The target is an OmpR/PhoB-type domain-containing protein from Myxococcota, possibly a single domain of it.

Target sequence: MSYRDAHLCVSSGREPRVHDAPPPRLVIAAGAEWFQVGAQPRVILETRVPLRRLLIALGELKLHSPEAVLPVTAAFEAGWPGERASPAAAAMRVYTAVHSLRRFGLRGLLVRRRRGYVLDIDVHFAANESQFPPAVPSPLDAPYEDIARSA

Starting nanobody, numbered sequentially along the chain: QVQLQESGGGLVQAGGSLRLSCAASGQPLSNYIMGWFRQAPGKEREFVALIGALIGLGYYADSVQGRFTISRDNAETTVYLQMNSLKPEDTAVYYCAARNVFDYTGDKSFQYWGQGTQVTVSS

Co-folded model of the target and the binder:
Amino acid sequence: MSYRDAHLCVSSGREPRVHDAPPPRLVIAAGAEWFQVGAQPRVILETRVPLRRLLIALGELKLHSPEAVLPVTAAFEAGWPGERASPAAAAMRVYTAVHSLRRFGLRGLLVRRRRGYVLDIDVHFAANESQFPPAVPSPLDAPYEDIARSA
Amino acid sequence: QVQLQESGGGLVQAGGSLRLSCAASGQPLSNYIMGWFRQAPGKEREFVALIGALIGLGYYADSVQGRFTISRDNAETTVYLQMNSLKPEDTAVYYCAARNVFDYTGDKSFQYWGQGTQVTVSS
């Protein structure tokens, strides 16, 4: 089922999982302090608030409206709530943030569709955050080159 | 378990406004994606609006974009649907629904539903 998109009659159902090797998924912390693609090391985002907010918006959209895309205008609202900018300046901030997320590990997974962005991977938000932050430090504080090794 | 109760429906003239409320009991809605759906007589139930759990971003059906606004209170026990510039085609029973963002099973169905509140828009 998907009631999120009235223009698409998309029936929901359990995705087939028939292999010993589970399909990869993107796991996102509740505040997007980190994310993890499949079995790769966790990527830490803690201080990068606009990236965290954008990733949450993309992830939530994927959960309840997997056929829809996050338009550039909505991406700007998500990452920079309450801020004003010209359409061109807002778009540039979104493009820069998307580029960063791709370099951190979402290349090939955070894809452009027509007028927006979508995560081309199953998404799961981590619920039990009492076990706090990943024990393995990420090279998030380093340039994006260091992150590319996890892709 | 979450129990949902809608209120605020009624009769209003075209061009008017209404605010629907959906009160949750049993627990706060902080981990829930919340939605409004509607069903007109003889039609299938359709999506109206949705508010995300974690950052509260609203999503809307095209037919209501720019006229309706979904929000939730700071205590996260109530979700609102502000409906402006109402049209006769907005006449329907409106349902509130909730889905825990962390209960991933591959099924994206909403888990909890209210009983509905009637909205009638006269011309």

All structures and outcomes here are computed predictions, and none has been tested experimentally.

According to the prediction, A53G makes the binder much worse at holding the target. Ala53 in CDR2 hydrogen-bonds through its backbone to the target's Glu60, and with glycine the binder cannot be placed reliably. Glycine has the same backbone groups, so the likely problem is a more flexible loop that no longer holds them in position.

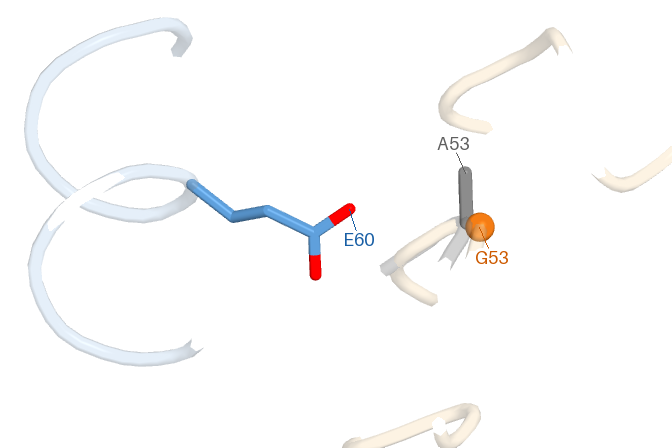
A53G overlaid on the earlier pose near target Glu60, with the old side chain gray, the new one orange and target residues blue. Each close-up shows one of several predicted models, with close polar atoms joined by dashes; the discussion ignores those that don't recur across predictions.

The K108G variant is thought to leave the binder better able to bind the target. Lys108 in CDR3 rests against target Leu63, whereas glycine only grazes Leu63 and His64. The binder shifts, and its Arg99 gains a hydrogen bond to the Leu63 backbone. Removing the long, charged side chain may let the loop settle more comfortably. K108G is carried forward.

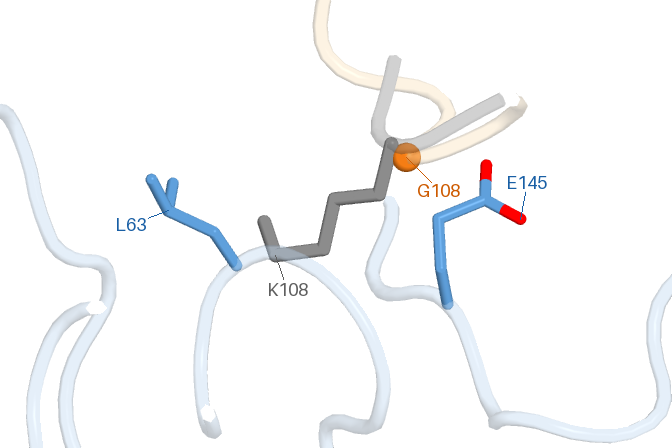
K108G near target Leu63 and Glu145, with the old binder overlaid on the new pose.

When Y59R is introduced, the predicted complex is far weaker. Tyr59 in CDR2 lies against target Leu61 and Leu70 and hydrogen-bonds to the backbone of target Ala57. The arginine variant has no dependable placement. Arginine can donate hydrogen bonds too, but its flexible, charged side chain is probably a poor substitute for a ring beside two leucines.

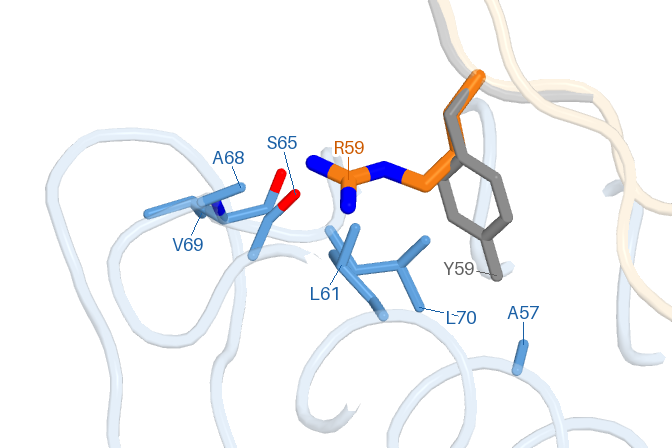
Y59R overlaid on the earlier pose, with target residues including Ala57, Leu61 and Leu70.

Here's what F110Y does to the binder: it greatly raises predicted affinity. Phe110 in CDR3 already sits against target His64. Tyrosine keeps that contact and adds a hydrogen bond to the histidine as the pose adjusts. The hydroxyl appears to supply a polar partner for His64 without sacrificing the aromatic surface. F110Y joins K108G in the best design so far.

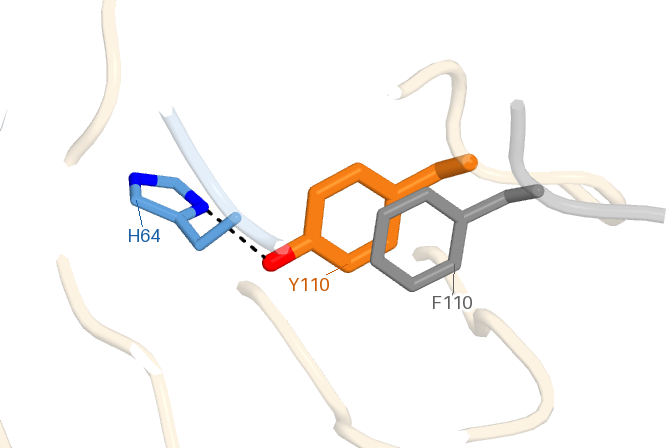
F110Y beside target His64.

According to the prediction, D107G makes the binder no better or worse at holding the target. Neither aspartate nor glycine at this CDR3 position makes lasting contact with the target, which may explain the indifference. The binder's Tyr104 gains a hydrogen bond to the backbone of target Phe125, but without a clear net benefit, and the mutation is set aside.

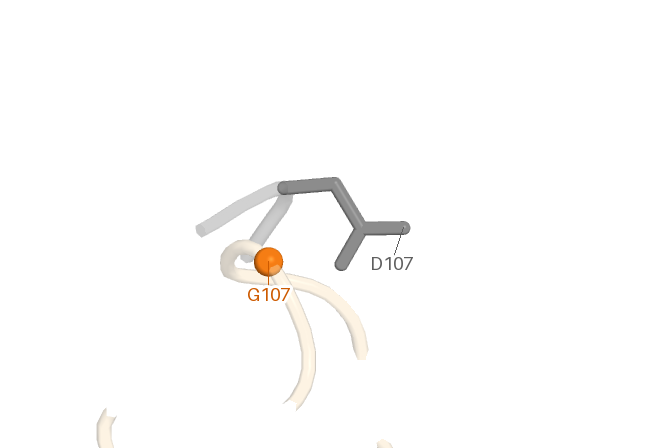
D107G, with no target residue close enough to be drawn.

The I33L/G52M/I55F/G108S variant is thought to leave the binder far less able to bind. Beforehand, Ile33 in CDR1 contacts target Glu60 and Leu63, while in CDR2 Gly52 skims Glu60 and Ile55 lies against target Arg53, Ile56 and Ala57. Gly108 lightly brushes Leu63 and His64. Afterward, the binding arrangement is too uncertain to read. Added bulk could crowd this helical surface, but this round cannot single out any one mutation.

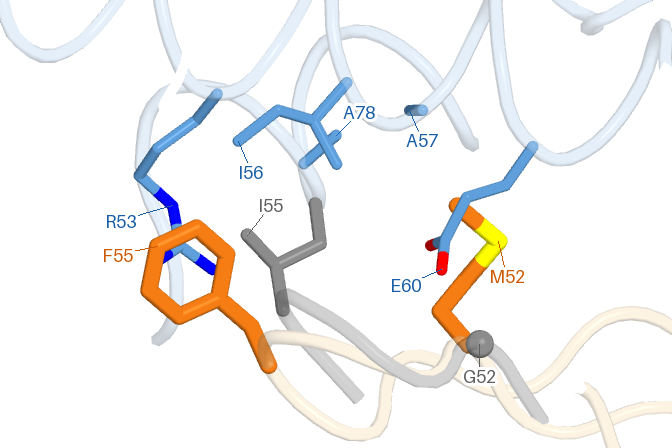
I55F and G52M overlaid on the earlier pose, with target Arg53, Ile56, Ala57, Glu60 and Ala78.

When F102V is introduced, the modelled complex is much weaker. Phe102 in CDR3 spans target Ala30, Phe125, Ala126 and Ala127, while valine reaches only Ala127. The binder's Ile33 also loses target Leu63. New hydrogen bonds from binder Asp103 to the backbone of Phe125 and Ala127 do not compensate, nor does a contact between binder Ile55 and target Ala78. The patch seems to need a broad nonpolar side chain.

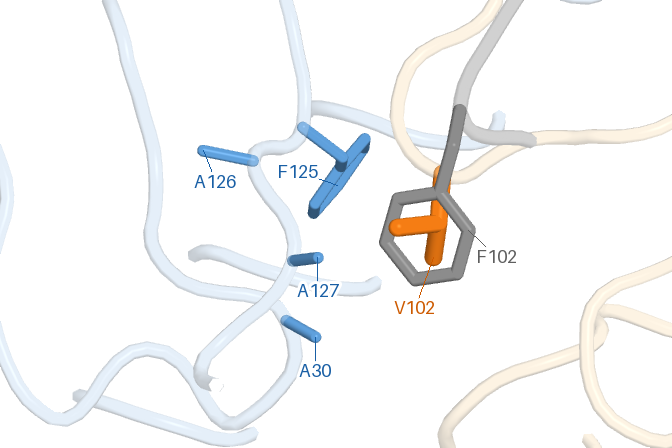
F102V with target Ala30, Phe125, Ala126 and Ala127.

Here's what G52D does to the binder: it sharply lowers predicted affinity. Gly52 lies at the edge of contact with target Glu60, and aspartate leaves the binder without a trustworthy pose. A side chain here may simply not fit, or may disturb the CDR2 backbone. Placing a negative charge near the glutamate could add to the cost.

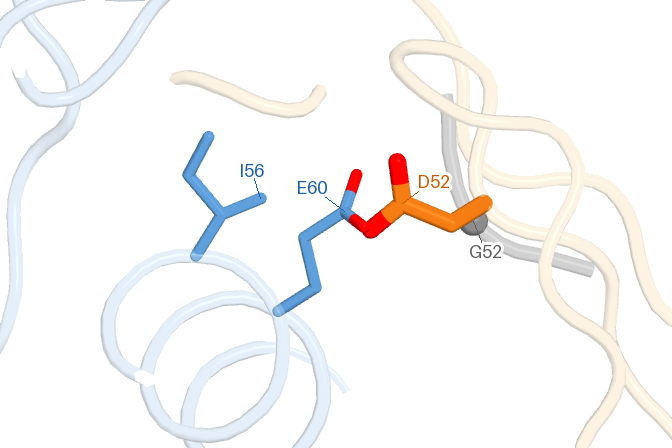
G52D overlaid on the earlier pose near target Ile56 and Glu60.

According to the prediction, V101G makes the binder far worse at holding the target. Val101 in CDR3 leans on target Phe125, and the glycine variant yields no reliable complex. Glycine removes a hydrophobic contact and probably also loosens the backbone right beside the binder's Phe102, which covers the same patch.

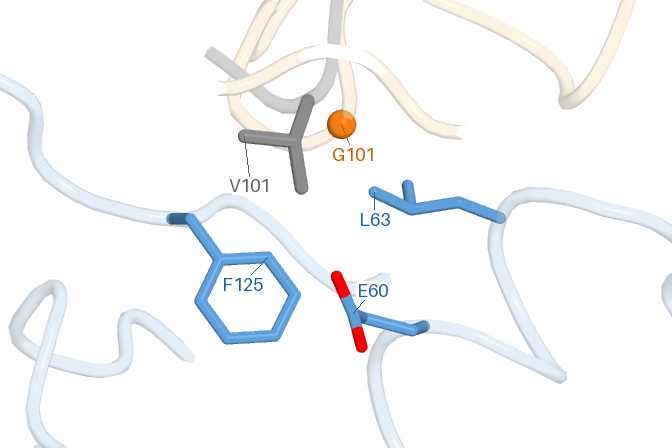
V101G overlaid on the earlier pose, with target Glu60, Leu63 and Phe125.

The F102E variant is thought to leave the binder much less able to bind. Like valine, glutamate retains target Ala127 but gives up Ala30, Phe125 and Ala126, and it brings a charge to a nonpolar patch. Since a small hydrophobic residue and a longer acidic one lose the same contacts, the size and shape of the phenyl ring are probably what matter.

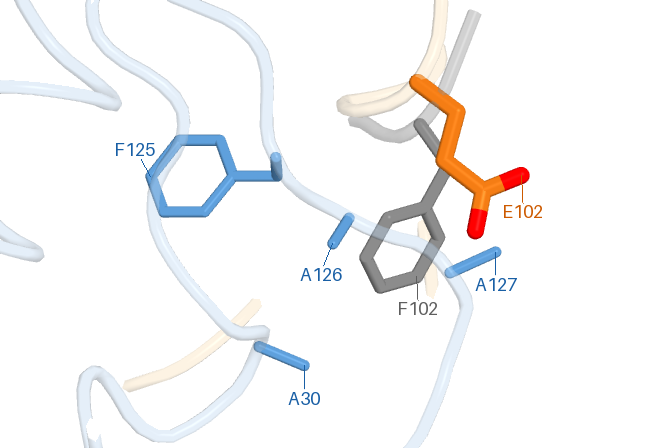
F102E with target Ala30, Phe125, Ala126 and Ala127.

When I55T is introduced, the complex is predicted to be weaker. Threonine keeps the binder's contacts with target Ile56 and Ala57 and adds backbone and side-chain hydrogen bonds to Glu60, but it no longer reaches target Arg53. Isoleucine's larger nonpolar surface seems worth more here than the new bonds, perhaps because those polar groups must give up water to form them.

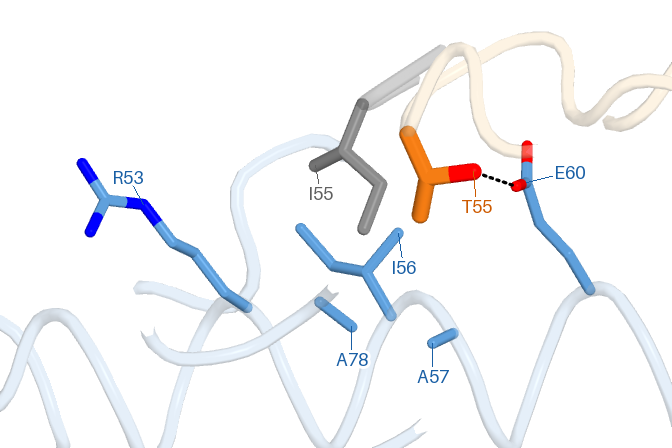
I55T with target Arg53, Ile56, Ala57, Glu60 and Ala78.

Here's what L57F/Y104R/D107G/S109G does to the binder: it raises predicted affinity. In CDR2, Leu57 contacts target Glu77 and Ala78, whereas Phe57 rests on target Ala57. In CDR3, Tyr104 only skims target Asp122 and His124, and its replacement by arginine puts like charges close together at target Arg25. Position 107 stays clear of the target. Ser109 has no stable contact, but Gly109 forms backbone-to-backbone hydrogen bonds with target Leu63 and His64. The binder's framework residue Asp62 also gains a salt bridge to target Arg115.

Glycine's flexibility may permit the new backbone pairing, and the gains may outweigh some repulsion at Arg104. No single mutation can take the credit, however, and the only one tried alone, D107G, made no clear difference. All four are carried forward.

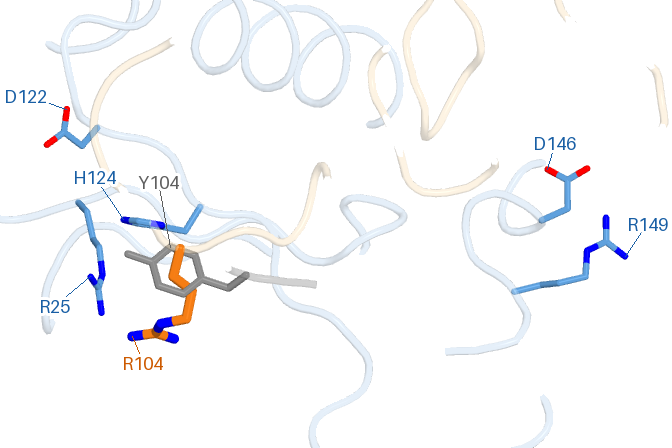
Y104R with target Arg25, Asp122, His124, Asp146 and Arg149.

According to the prediction, L54V makes the binder much worse at holding the target. Leu54 in CDR2 nestles among target Ala30, Ile56, Glu60 and Phe125, and its backbone hydrogen-bonds to Glu60. With valine, the binder's position becomes uncertain. Valine is also hydrophobic, but it is shorter and branches nearer the backbone, so it probably cannot fill the same space.

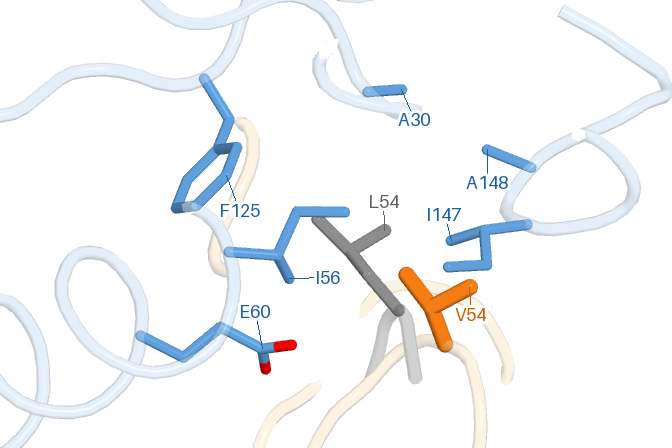
L54V overlaid on the earlier pose, with target residues including Ala30, Ile56, Glu60 and Phe125.

The F57D variant is thought to leave the binder far less able to bind. The binder's Phe57 covers target Ala57, and aspartate gives no convincing pose. Leucine and phenylalanine both make contacts from this position, which suggests that it needs a sizeable nonpolar group. A carboxylate may also be unwelcome near target Glu60 and Glu77.

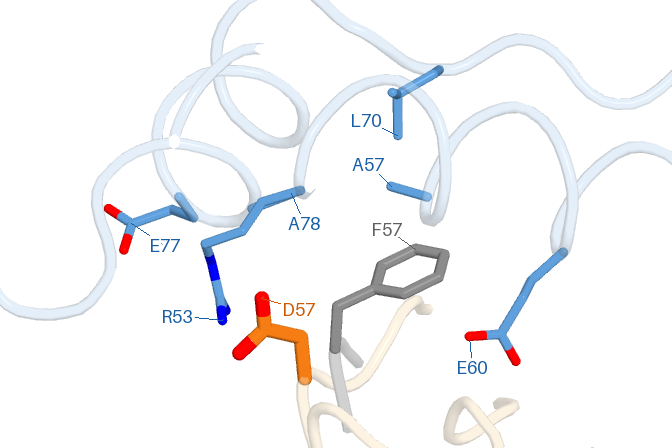
F57D overlaid on the earlier pose, with target residues including Ala57, Glu60, Glu77 and Ala78.

When G52R is introduced, the computed complex is far weaker. In place of glycine's faint contact with target Glu60, arginine might in principle offer a salt bridge, yet no reliable pose emerges. With both charges faring badly, as does the combination containing methionine, the likelier constraint is a lack of room or a backbone shape that requires glycine.

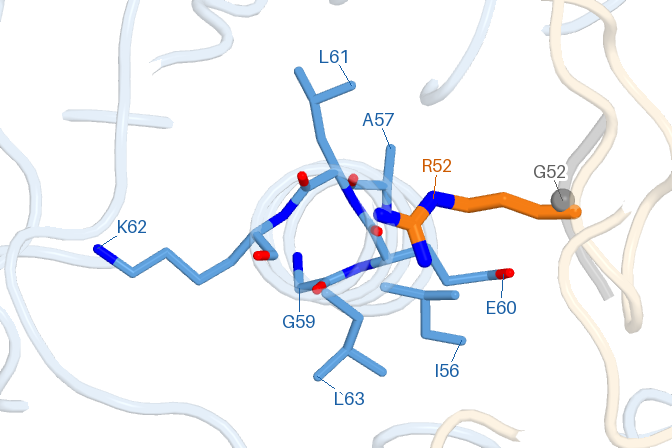
G52R overlaid on the earlier pose, with target residues including Ile56, Glu60 and Leu63.

Here's what Y110E does to the binder: it greatly lowers predicted affinity. Glutamate loses both the ring contact and the hydrogen bond that Tyr110 makes with target His64, and finds no lasting partner. The pose moves, the binder's Phe47 and Leu50 lose His64, and its Arg99 loses target Leu63. Together with F110Y, this suggests that the ring anchors this part of the interface and the hydroxyl reinforces it.

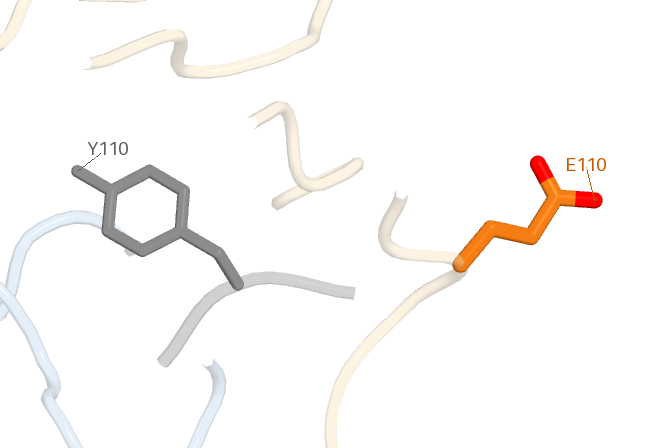
Y110E, with the old binder overlaid on the new pose and no target residue close enough to be drawn.

According to the prediction, G108S leaves the binder about as good at holding the target. Gly108 now brushes target Lys62, Leu63, His64 and Pro66. Serine makes firmer contact with Leu63 and Ser65, and the binder's Tyr59 picks up target Ala68. A small side chain thus seems acceptable where lysine is less favorable, and it is unlikely to explain the earlier loss with I33L/G52M/I55F/G108S. Glycine stays.

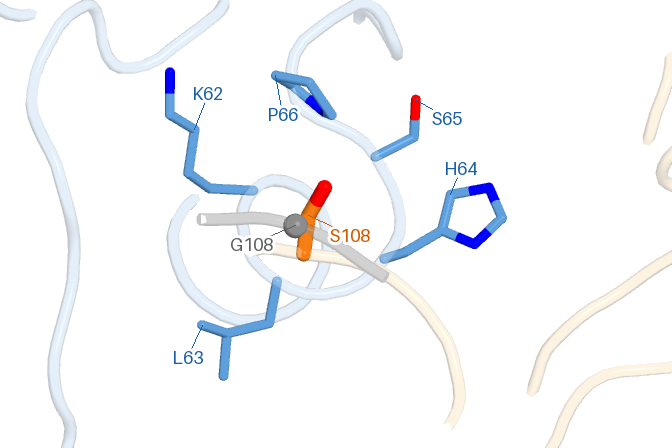
G108S with target Lys62, Leu63, His64, Ser65 and Pro66.

The T105L variant is thought to leave the binder roughly as able to bind as before. Neither threonine nor leucine at this CDR3 position engages the target consistently, so the extra hydrophobic surface probably goes unused. The binder's Tyr59 again gains target Ala68 with no clear effect, and the mutation is not kept.

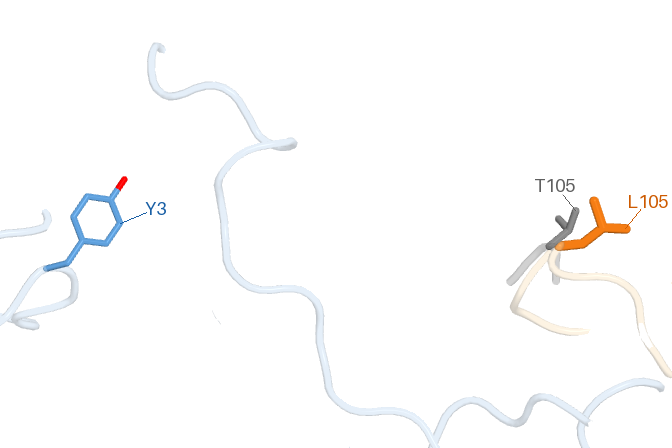
T105L with target Tyr3.

The best design overall is L57F/Y104R/D107G/K108G/S109G/F110Y. It has a confidently modelled interface and is predicted to bind far better than the starting nanobody.

Final sequence: QVQLQESGGGLVQAGGSLRLSCAASGQPLSNYIMGWFRQAPGKEREFVALIGALIGFGYYADSVQGRFTISRDNAETTVYLQMNSLKPEDTAVYYCAARNVFDRTGGGGYQYWGQGTQVTVSS

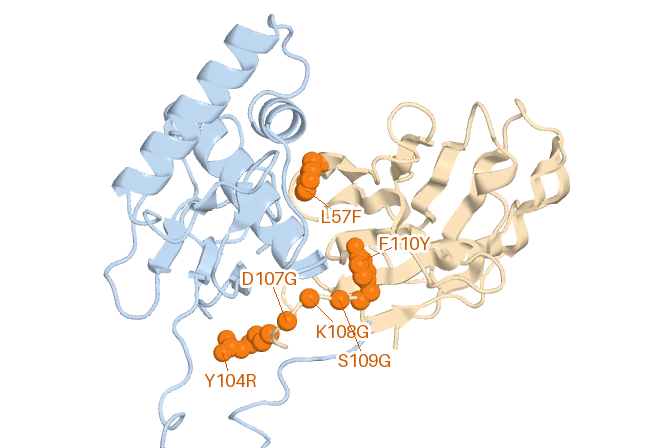
The whole final complex, with the target pale blue, the binder pale orange and the side chains that differ from the start as orange spheres.

The predictions favor a binder that covers three neighboring parts of this target. Along the helix from target Arg53 to Leu61, they favor a close-fitting CDR2: glycine at binder position 52, Ala53 and Leu54 with their backbones bonded to target Glu60, and the full nonpolar side chains of Leu54 and Ile55. A sizeable hydrophobic residue suits binder position 57, and tyrosine suits 59. On the patch formed by target Ala30 and Phe125 to Ala127, they favor the binder's Val101 beside the broad ring of Phe102.

At target Leu63 and His64, the predictions favor the binder's Tyr110, which combines an aromatic ring with a hydrogen bond and gives the largest modelled gain, along with a small residue at 108. The backbone bonds of Gly109 and the salt bridge from binder Asp62 to target Arg115 accompany an improvement, though their separate value is untested, as is the effect of binder Arg104 near target Arg25. Binder positions 105 and 107 tolerate the changes tried.

The predictions disfavor adding a side chain at binder position 52, putting glycine at 53 or 101, shortening 54, 55 or 102, and replacing the rings at 57, 59, 102 or 110 with charged groups. They favor extra hydrogen bonds where the existing nonpolar fit is preserved.